Researcher: The target is acyl carrier protein from Streptomyces varsoviensis.

Target sequence: MSTSAVENQADGRSTEDLRAWLTQCVALHVQLTPEQIKPDVPLTDYGLDSIYALTVASEIEDHLGIDLDPTVMWNHPTIDDLVGFLTEPEQTA

Starting minibinder: SMYARYQIKKLFPAFKELRRTGDVVRFSRRLLEIIEELRGQKAIRRDLREAKGILEKGGDNISRADALRALDILVEAARRLP

Modelled complex:
């Protein structure tokens, strides 16, 4: 059991793949390019309203195959926060 | 509270159903049910009355835009609940 290509590399690639996907998802809904979305800026600063936040939450559910508490979009207001939350399922609730 | 959080969690499935079916009247009725269950939440009382007013004014003729405006009010109010 190691940090070999299977789990740790997949976890690292999965995190960056998720970040890229999520950034593009948000960018689409606020009508910006992914390059305009800074990972440490609250998404509401880009105009992500409550309806689009729920839409993004639904798309995250579909992408990851999970059930998501919709308040996650407000408790984790940046791309960094969301990716951190979504990639560490062992975190206590 | 856990009960309030449970009622707010119903907003998300209701929104997803609206997107899938387009049934604005059914969506409106679900929002009214959630509003009623939240009536004891003093911190959002004004928001509940505003959202309820929009939904009741539209009734069976409620527009999608008005129903979504009511949803927006409720979601923004939910962000203030503990």
């Amino acid at each position: 059991m190691s940090t070999s290509a299977v789990e740790n590399q997949a976890d690292g690639r999965s995190t960056e793949d998720l970040r890229a996907w999520l950034t593009q998802c948000v960018a689409l809904h606020v009508q910006l390019t992914p390059e305009q979305i800074k990972p440490d800026v609250p998404l509401t600063d880009y105009g992500l309203d409550s309806i689009y936040a729920l839409t993004v939450a639904s798309e995250i559910e579909d992408h990851l195959g999970i059930d998501l508490d919709p308040t996650v979009m407000w408790n984790h207001p940046t791309i960094d926060d969301l990716v951190g939350f979504l990639t560490e399922p062992e975190q206590t609730a | 509270s856990m009960y309030a959080r449970y009622q707010i969690k119903k907003l998300f499935p209701a929104f997803k159903e609206l997107r899938r079916t387009g049934d604005v009247v059914r969506f409106s009725r679900r929002l009214l049910e959630i509003i009623e269950e939240l009536r004891g939440q003093k911190a959002i009382r004004r928001d509940l009355r505003e959202a309820k007013g929009i939904l009741e004014k539209g009734g069976d003729n409620i527009s999608r835009a008005d129903a979504l405006r009511a949803l927006d009010i409720l979601v923004e109010a939910a962000r203030r609940l503990p």

Modeller: Every structure here, and every gain, loss or lack of change in binding, is computed rather than measured.

Researcher: The first round is Leu68Phe, in the binder's helix 4. The leucine only grazes the target's Ile51. What happens?

Modeller: Predicted binding is essentially unchanged. The phenylalanine rests against Ile51, but the added hydrophobic contact apparently counts for little, and the starting design remains the incumbent.

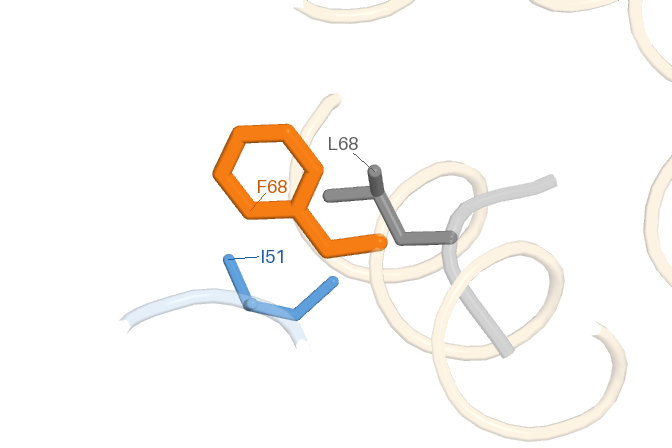
Leu68Phe beside the target's Ile51, with the old side chain in gray, the new one in orange and target residues in blue. Here and below, any dashes link polar atoms that lie close in one sampled model; the description keeps to bonds found in a majority of the models.

Researcher: Next is Phe12Trp + Leu71Ile + Glu76Arg. Phe12, in helix 1, lies against the target's Leu54, Ala57, Ser58, Glu61 and Pro70. In helix 4, Leu71 touches the target's Ile51 and Leu54, and Glu76 hydrogen-bonds to its Ser50.

Modeller: The combination is predicted to impair binding and is dropped. The variant has no reliable placement on the target. Tryptophan may be too large for the Phe12 site, or arginine a poor partner for Ser50, but this round cannot separate the mutations.

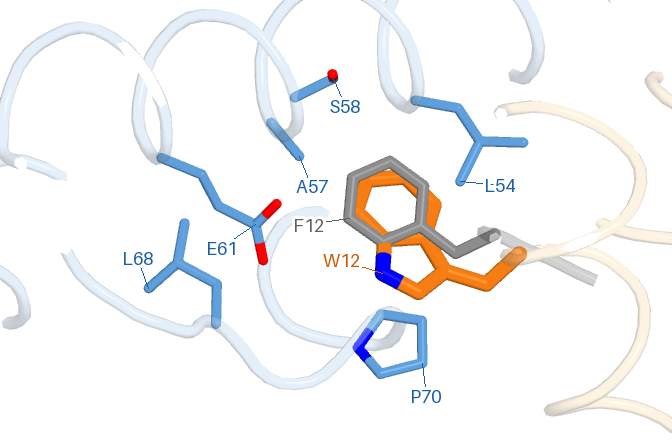
Phe12Trp with the target's Leu54, Ala57, Ser58, Glu61, Leu68 and Pro70.

Researcher: What about Leu71Ile alone, changing the side chain that meets the target's Ile51 and Leu54?

Modeller: It is predicted to be tolerated, with no real gain, so the incumbent stays. Isoleucine keeps the contact with Leu54 and gives up Ile51. A similar hydrophobic side chain seems sufficient, which points to Phe12Trp, Glu76Arg or the combination as the previous round's problem.

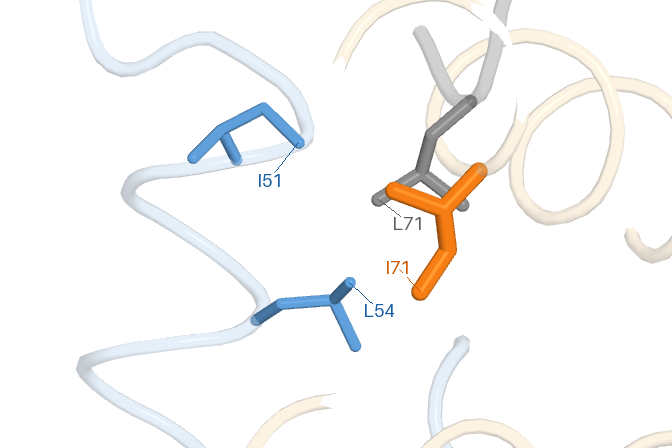
Leu71Ile with the target's Ile51 and Leu54.

Researcher: Now Lys16Phe, in helix 1. The lysine leans on the target's Ser58 and forms a salt bridge with its Glu61.

Modeller: Predicted binding is sharply reduced, and the lysine stays. No dependable bound arrangement emerges. Phenylalanine has no charge to offer Glu61, so losing the salt bridge is a likely cause.

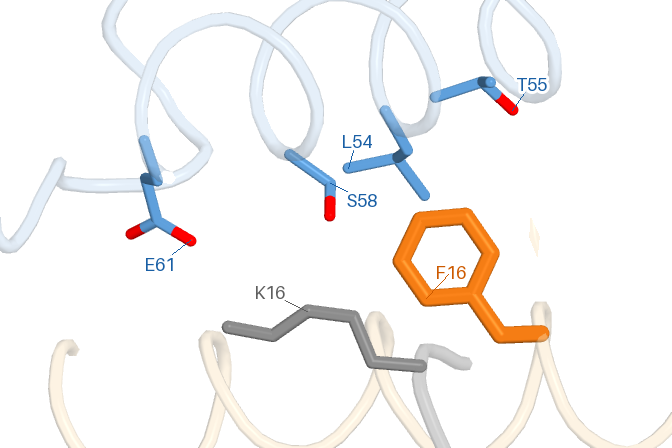
Lys16Phe with the target's Leu54, Thr55, Ser58 and Glu61.

Researcher: How does Lys16Tyr + Leu68Ile + Asp72Tyr fare? The binder's Lys16 pairs with the target's Glu61, Leu68 brushes its Ile51, and Asp72, in helix 4, hydrogen-bonds to its Ser50.

Modeller: The set is predicted to be very damaging and is discarded. Its position on the target is uncertain, leaving no contacts to interpret. Removing the lysine's charge could be enough to explain this, so we learn little about the helix 4 mutations.

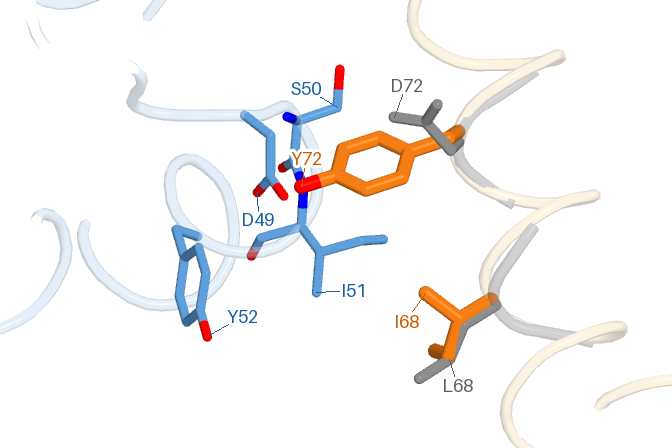
Asp72Tyr and Leu68Ile, overlaid on the earlier design's pose, with the target's Asp49, Ser50, Ile51 and Tyr52.

Researcher: Then Asp72His alone, replacing the aspartate that hydrogen-bonds to the target's Ser50.

Modeller: Predicted binding is improved, and this becomes the incumbent. The histidine trades that hydrogen bond for packing against the target's Ile51, while the binder's Ile8 gains contact with the target's Thr71. The ring may suit Ile51 better than a carboxylate does, and shedding a negative charge near the target's Asp49 could also help.

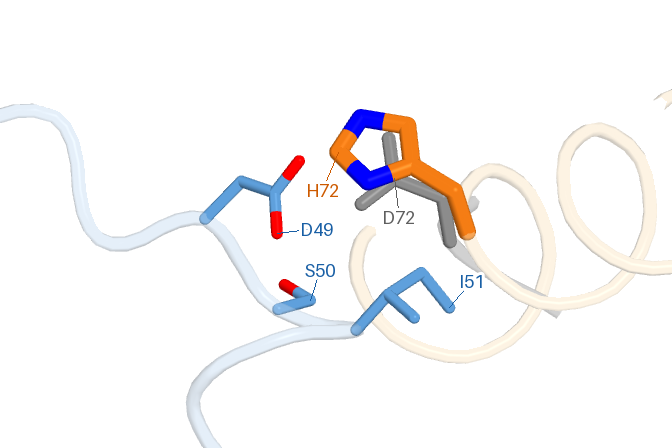
Asp72His with the target's Asp49, Ser50 and Ile51.

Researcher: On that background, what does Lys16Trp do? The lysine still touches the target's Ser58 and pairs with its Glu61.

Modeller: It is predicted to impair binding severely and is not kept. The complex cannot be modelled with confidence. A larger ring offers more surface, but that apparently cannot replace a positive charge facing an acidic residue.

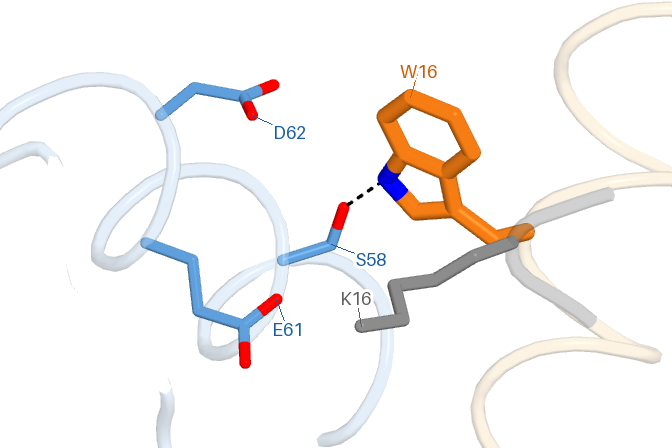
Lys16Trp with the target's Ser58, Glu61 and Asp62.

Researcher: Next comes Met2Asn, at the start of helix 1. The methionine makes no lasting contact with the target.

Modeller: This is predicted to be advantageous, and it joins His72 in the incumbent. The asparagine has no lasting contact either, but other residues shift. The binder's Arg5 now lies against the target's Trp74 and hydrogen-bonds to its Asn75. The binder's Leu71 picks up contact with the target's Leu54, while its Val75 loses Trp74. Any benefit seems indirect, perhaps through how the end of helix 1 settles.

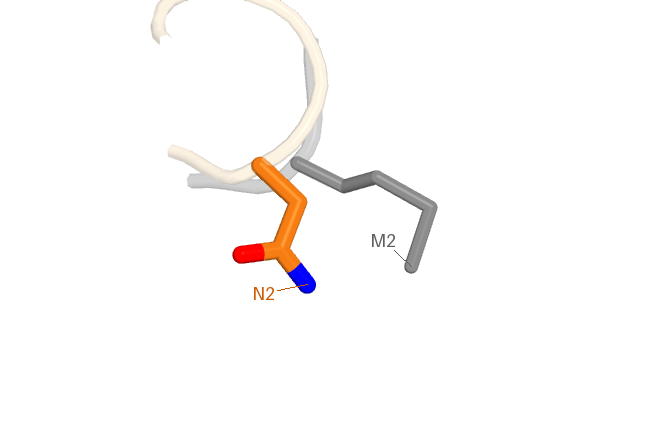
Met2Asn, with no target residue near enough to be drawn.

Researcher: And Arg19Tyr? In the incumbent, this helix 1 arginine hydrogen-bonds to the target's Ser58 and forms a salt bridge with its Glu59.

Modeller: Predicted binding is greatly reduced, so the arginine stays. Tyrosine only skims the target's Thr55 and Glu59. Further along the helix, the binder's Arg5 loses its hydrogen bonds to the target's Thr71 and Asn75 and its packing on Trp74. The charge pair at position 19 probably helps seat the whole helix.

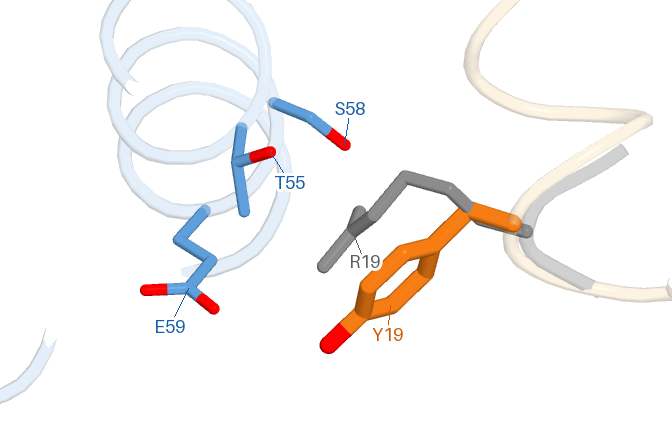
Arg19Tyr with the target's Thr55, Ser58 and Glu59.

Researcher: What about Asp66Thr, in helix 4? The aspartate has no persistent partner on the target.

Modeller: It is predicted to be damaging and is left out. Threonine finds no partner either, yet the binder's Lys9 loses contact with the target's Asp69, and its Leu71 with the target's Leu54. Threonine is beta-branched and often less comfortable in a helix, so a small structural shift is possible, though the contacts do not establish the cause.

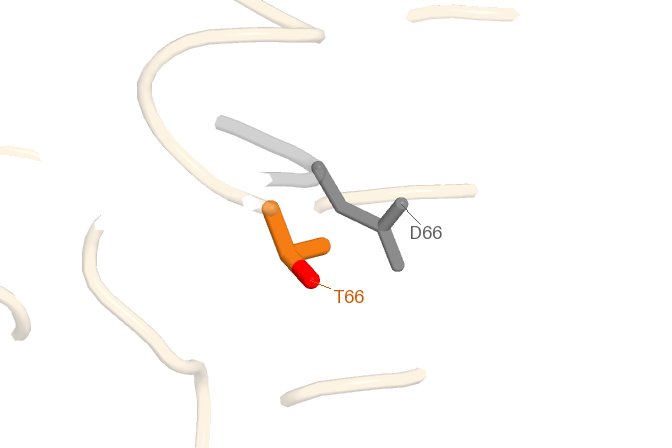
Asp66Thr, with no target residue within drawing range.

Researcher: Now Gln7Ile + Leu38Ala + Ala43Ile, in helix 1, helix 2 and a loop respectively. None of the original residues consistently touches the target.

Modeller: Predicted binding is about the same, and the incumbent stands. The replacements also stay off the target. The binder's Arg5 exchanges its links to the target's Thr71, Trp74 and Asn75 for a salt bridge with Asp69, and the binder's Val75 regains Trp74. These gains and losses may roughly cancel.

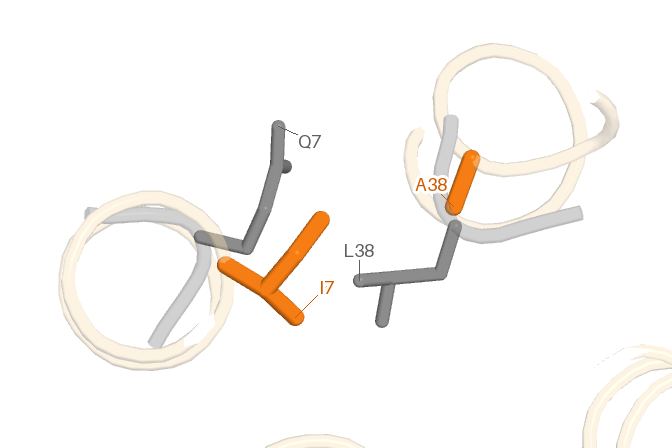
Gln7Ile and Leu38Ala, with no target residue close enough to show.

Researcher: How about Lys16Asn, putting a small polar side chain where the lysine meets the target's Ser58 and Glu61?

Modeller: The mutation is predicted to be highly damaging and is rejected. Once more there is no trustworthy model of the complex. Since asparagine fares as poorly as the aromatic residues, bulk alone cannot be the explanation. All of them lack lysine's positive charge and flexible reach toward Glu61.

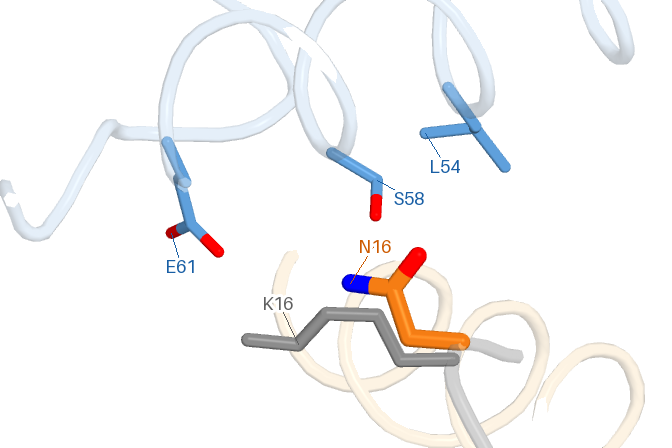
Lys16Asn, superimposed on the earlier design's pose, with the target's Leu54, Ser58 and Glu61.

Researcher: Next is Gln7Ile + Ala14Pro + Leu38Ala. Ala14 is in helix 1 and, like Gln7 and Leu38, has no regular contact with the target.

Modeller: Together they are predicted to improve binding, and all three enter the incumbent. None of the new residues engages the target steadily. The binder's Arg5 gains the salt bridge with the target's Asp69 and leaves Trp74 and Asn75. The binder's Val75 returns to Trp74, and its Lys9 loses contact with the target's Pro70.

Researcher: Does the proline deserve the credit?

Modeller: It is a candidate, since proline can bend a helix and the other two mutations were neutral alongside Ala43Ile. But Ala14Pro is not tested alone, and that neutral round showed much the same rearrangement, so the contacts do not explain the gain.

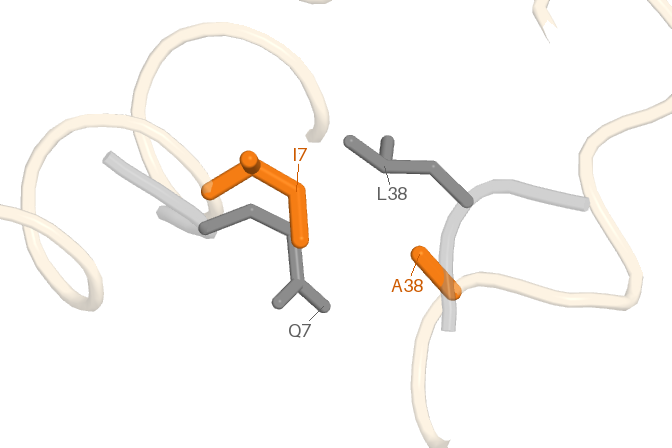
Gln7Ile and Leu38Ala from this combination, with no target residue near enough to appear.

Researcher: What does Lys42Glu do? This loop lysine makes no sustained contact with the target.

Modeller: It leaves predicted binding effectively unchanged and is not carried forward. Glutamate does not engage the target either, which probably explains why reversing the charge matters so little here.

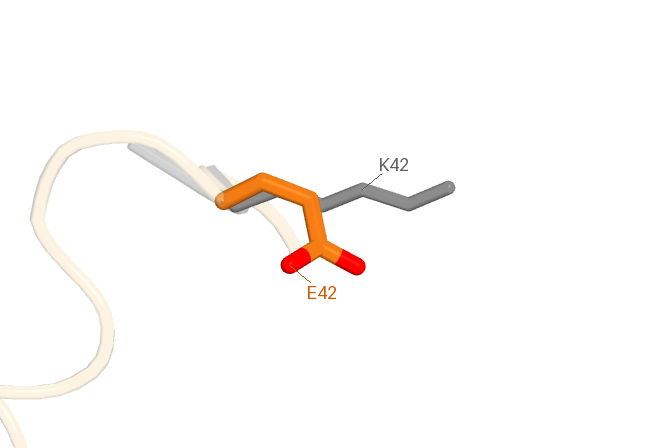
Lys42Glu, with no target residue close enough to be drawn.

Researcher: Then Arg5Leu + Phe12Tyr + Glu76Arg. The binder's Arg5 pairs with the target's Asp69 and touches its Thr71. Phe12 sits among the target's Leu54, Ala57, Ser58, Glu61 and Pro70, and Glu76 hydrogen-bonds to its Ser50.

Modeller: Predicted binding is much reduced, and the incumbent is retained. Leu5 keeps the Thr71 contact but cannot form the salt bridge, though the binder's Lys9 now makes one with Asp69. Tyr12 preserves the ring's packing and adds hydrogen bonds to Glu61 and the backbone of Ser58. Arg76 hardly reaches Ser50.

The polar links lost at positions 5 and 76 may outweigh the new ones, or the tyrosine hydroxyl may be costly to bury. Glu76Arg appears in two combinations that lose ground, but both also alter Phe12, so neither change can be singled out.

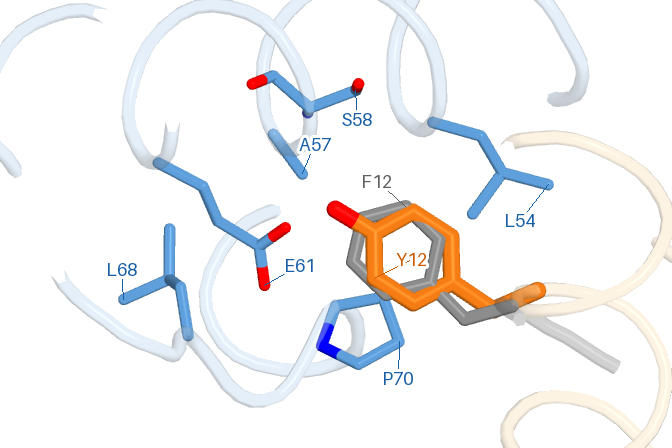
Phe12Tyr with the target's Leu54, Ala57, Ser58, Glu61, Leu68 and Pro70.

Researcher: And Ala65Lys, in helix 4, where the alanine has no stable contact with the target?

Modeller: It is predicted to be tolerated without benefit, so the alanine stays. The lysine finds no steady partner, suggesting that a positive charge needs the right placement to help, even against an acidic target.

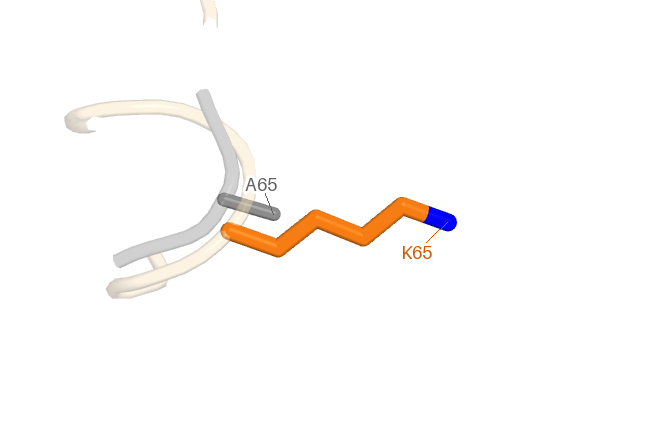
Ala65Lys, with no target residue near enough to show.

Researcher: Which design is best overall?

Modeller: The one carrying Met2Asn + Gln7Ile + Ala14Pro + Leu38Ala + Asp72His. Its predicted binding is greatly improved over the start, and its interface is modelled with confidence.

Final sequence: SNYARYIIKKLFPPFKELRRTGDVVRFSRRLLEIIEEARGQKAIRRDLREAKGILEKGGDNISRADALRALHILVEAARRLP

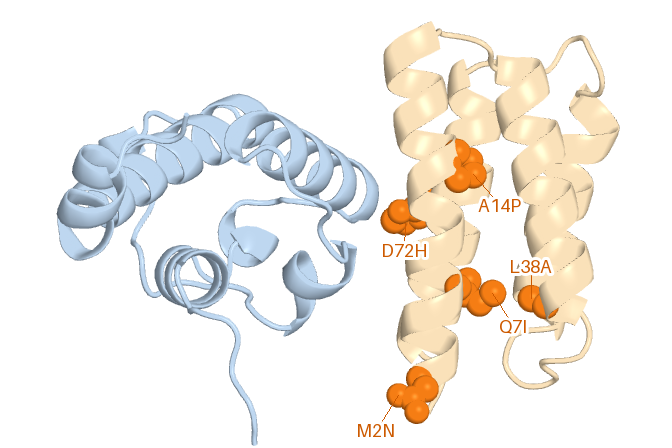
The whole final complex, with the target in pale blue, the binder in pale orange and side chains that differ from the start as orange spheres.

Researcher: What does this target want from a binder?

Modeller: The predictions favor a hydrophobic center flanked by well-placed positive charges. On helix 1, Phe12 covers the target's patch around Leu54, Ala57 and Pro70. Phe15 meets its Ile51, Leu54 and Thr55, and Ile8 meets its Pro70, Thr71 and Trp74. The clearest preferences are for long, basic side chains at binder positions 16 and 19, where lysine and arginine pair with the target's Glu61 and Glu59. Arg5 and Lys9 address its Asp69.

On helix 4, they favor leucine or isoleucine at position 71 and histidine over aspartate at 72, beside the target's Ile51. The binder's Val75 and Arg79 rest against the target's Trp74, and Glu76 hydrogen-bonds to its Ser50.

They argue against neutral replacements for Lys16 or Arg19 and against threonine at binder position 66. Enlarging Phe12 and reversing the charge at 76 call for caution, though that evidence comes only from combinations. Positions outside the interface also deserve attention, since four of the five retained mutations make no steady contact with the target.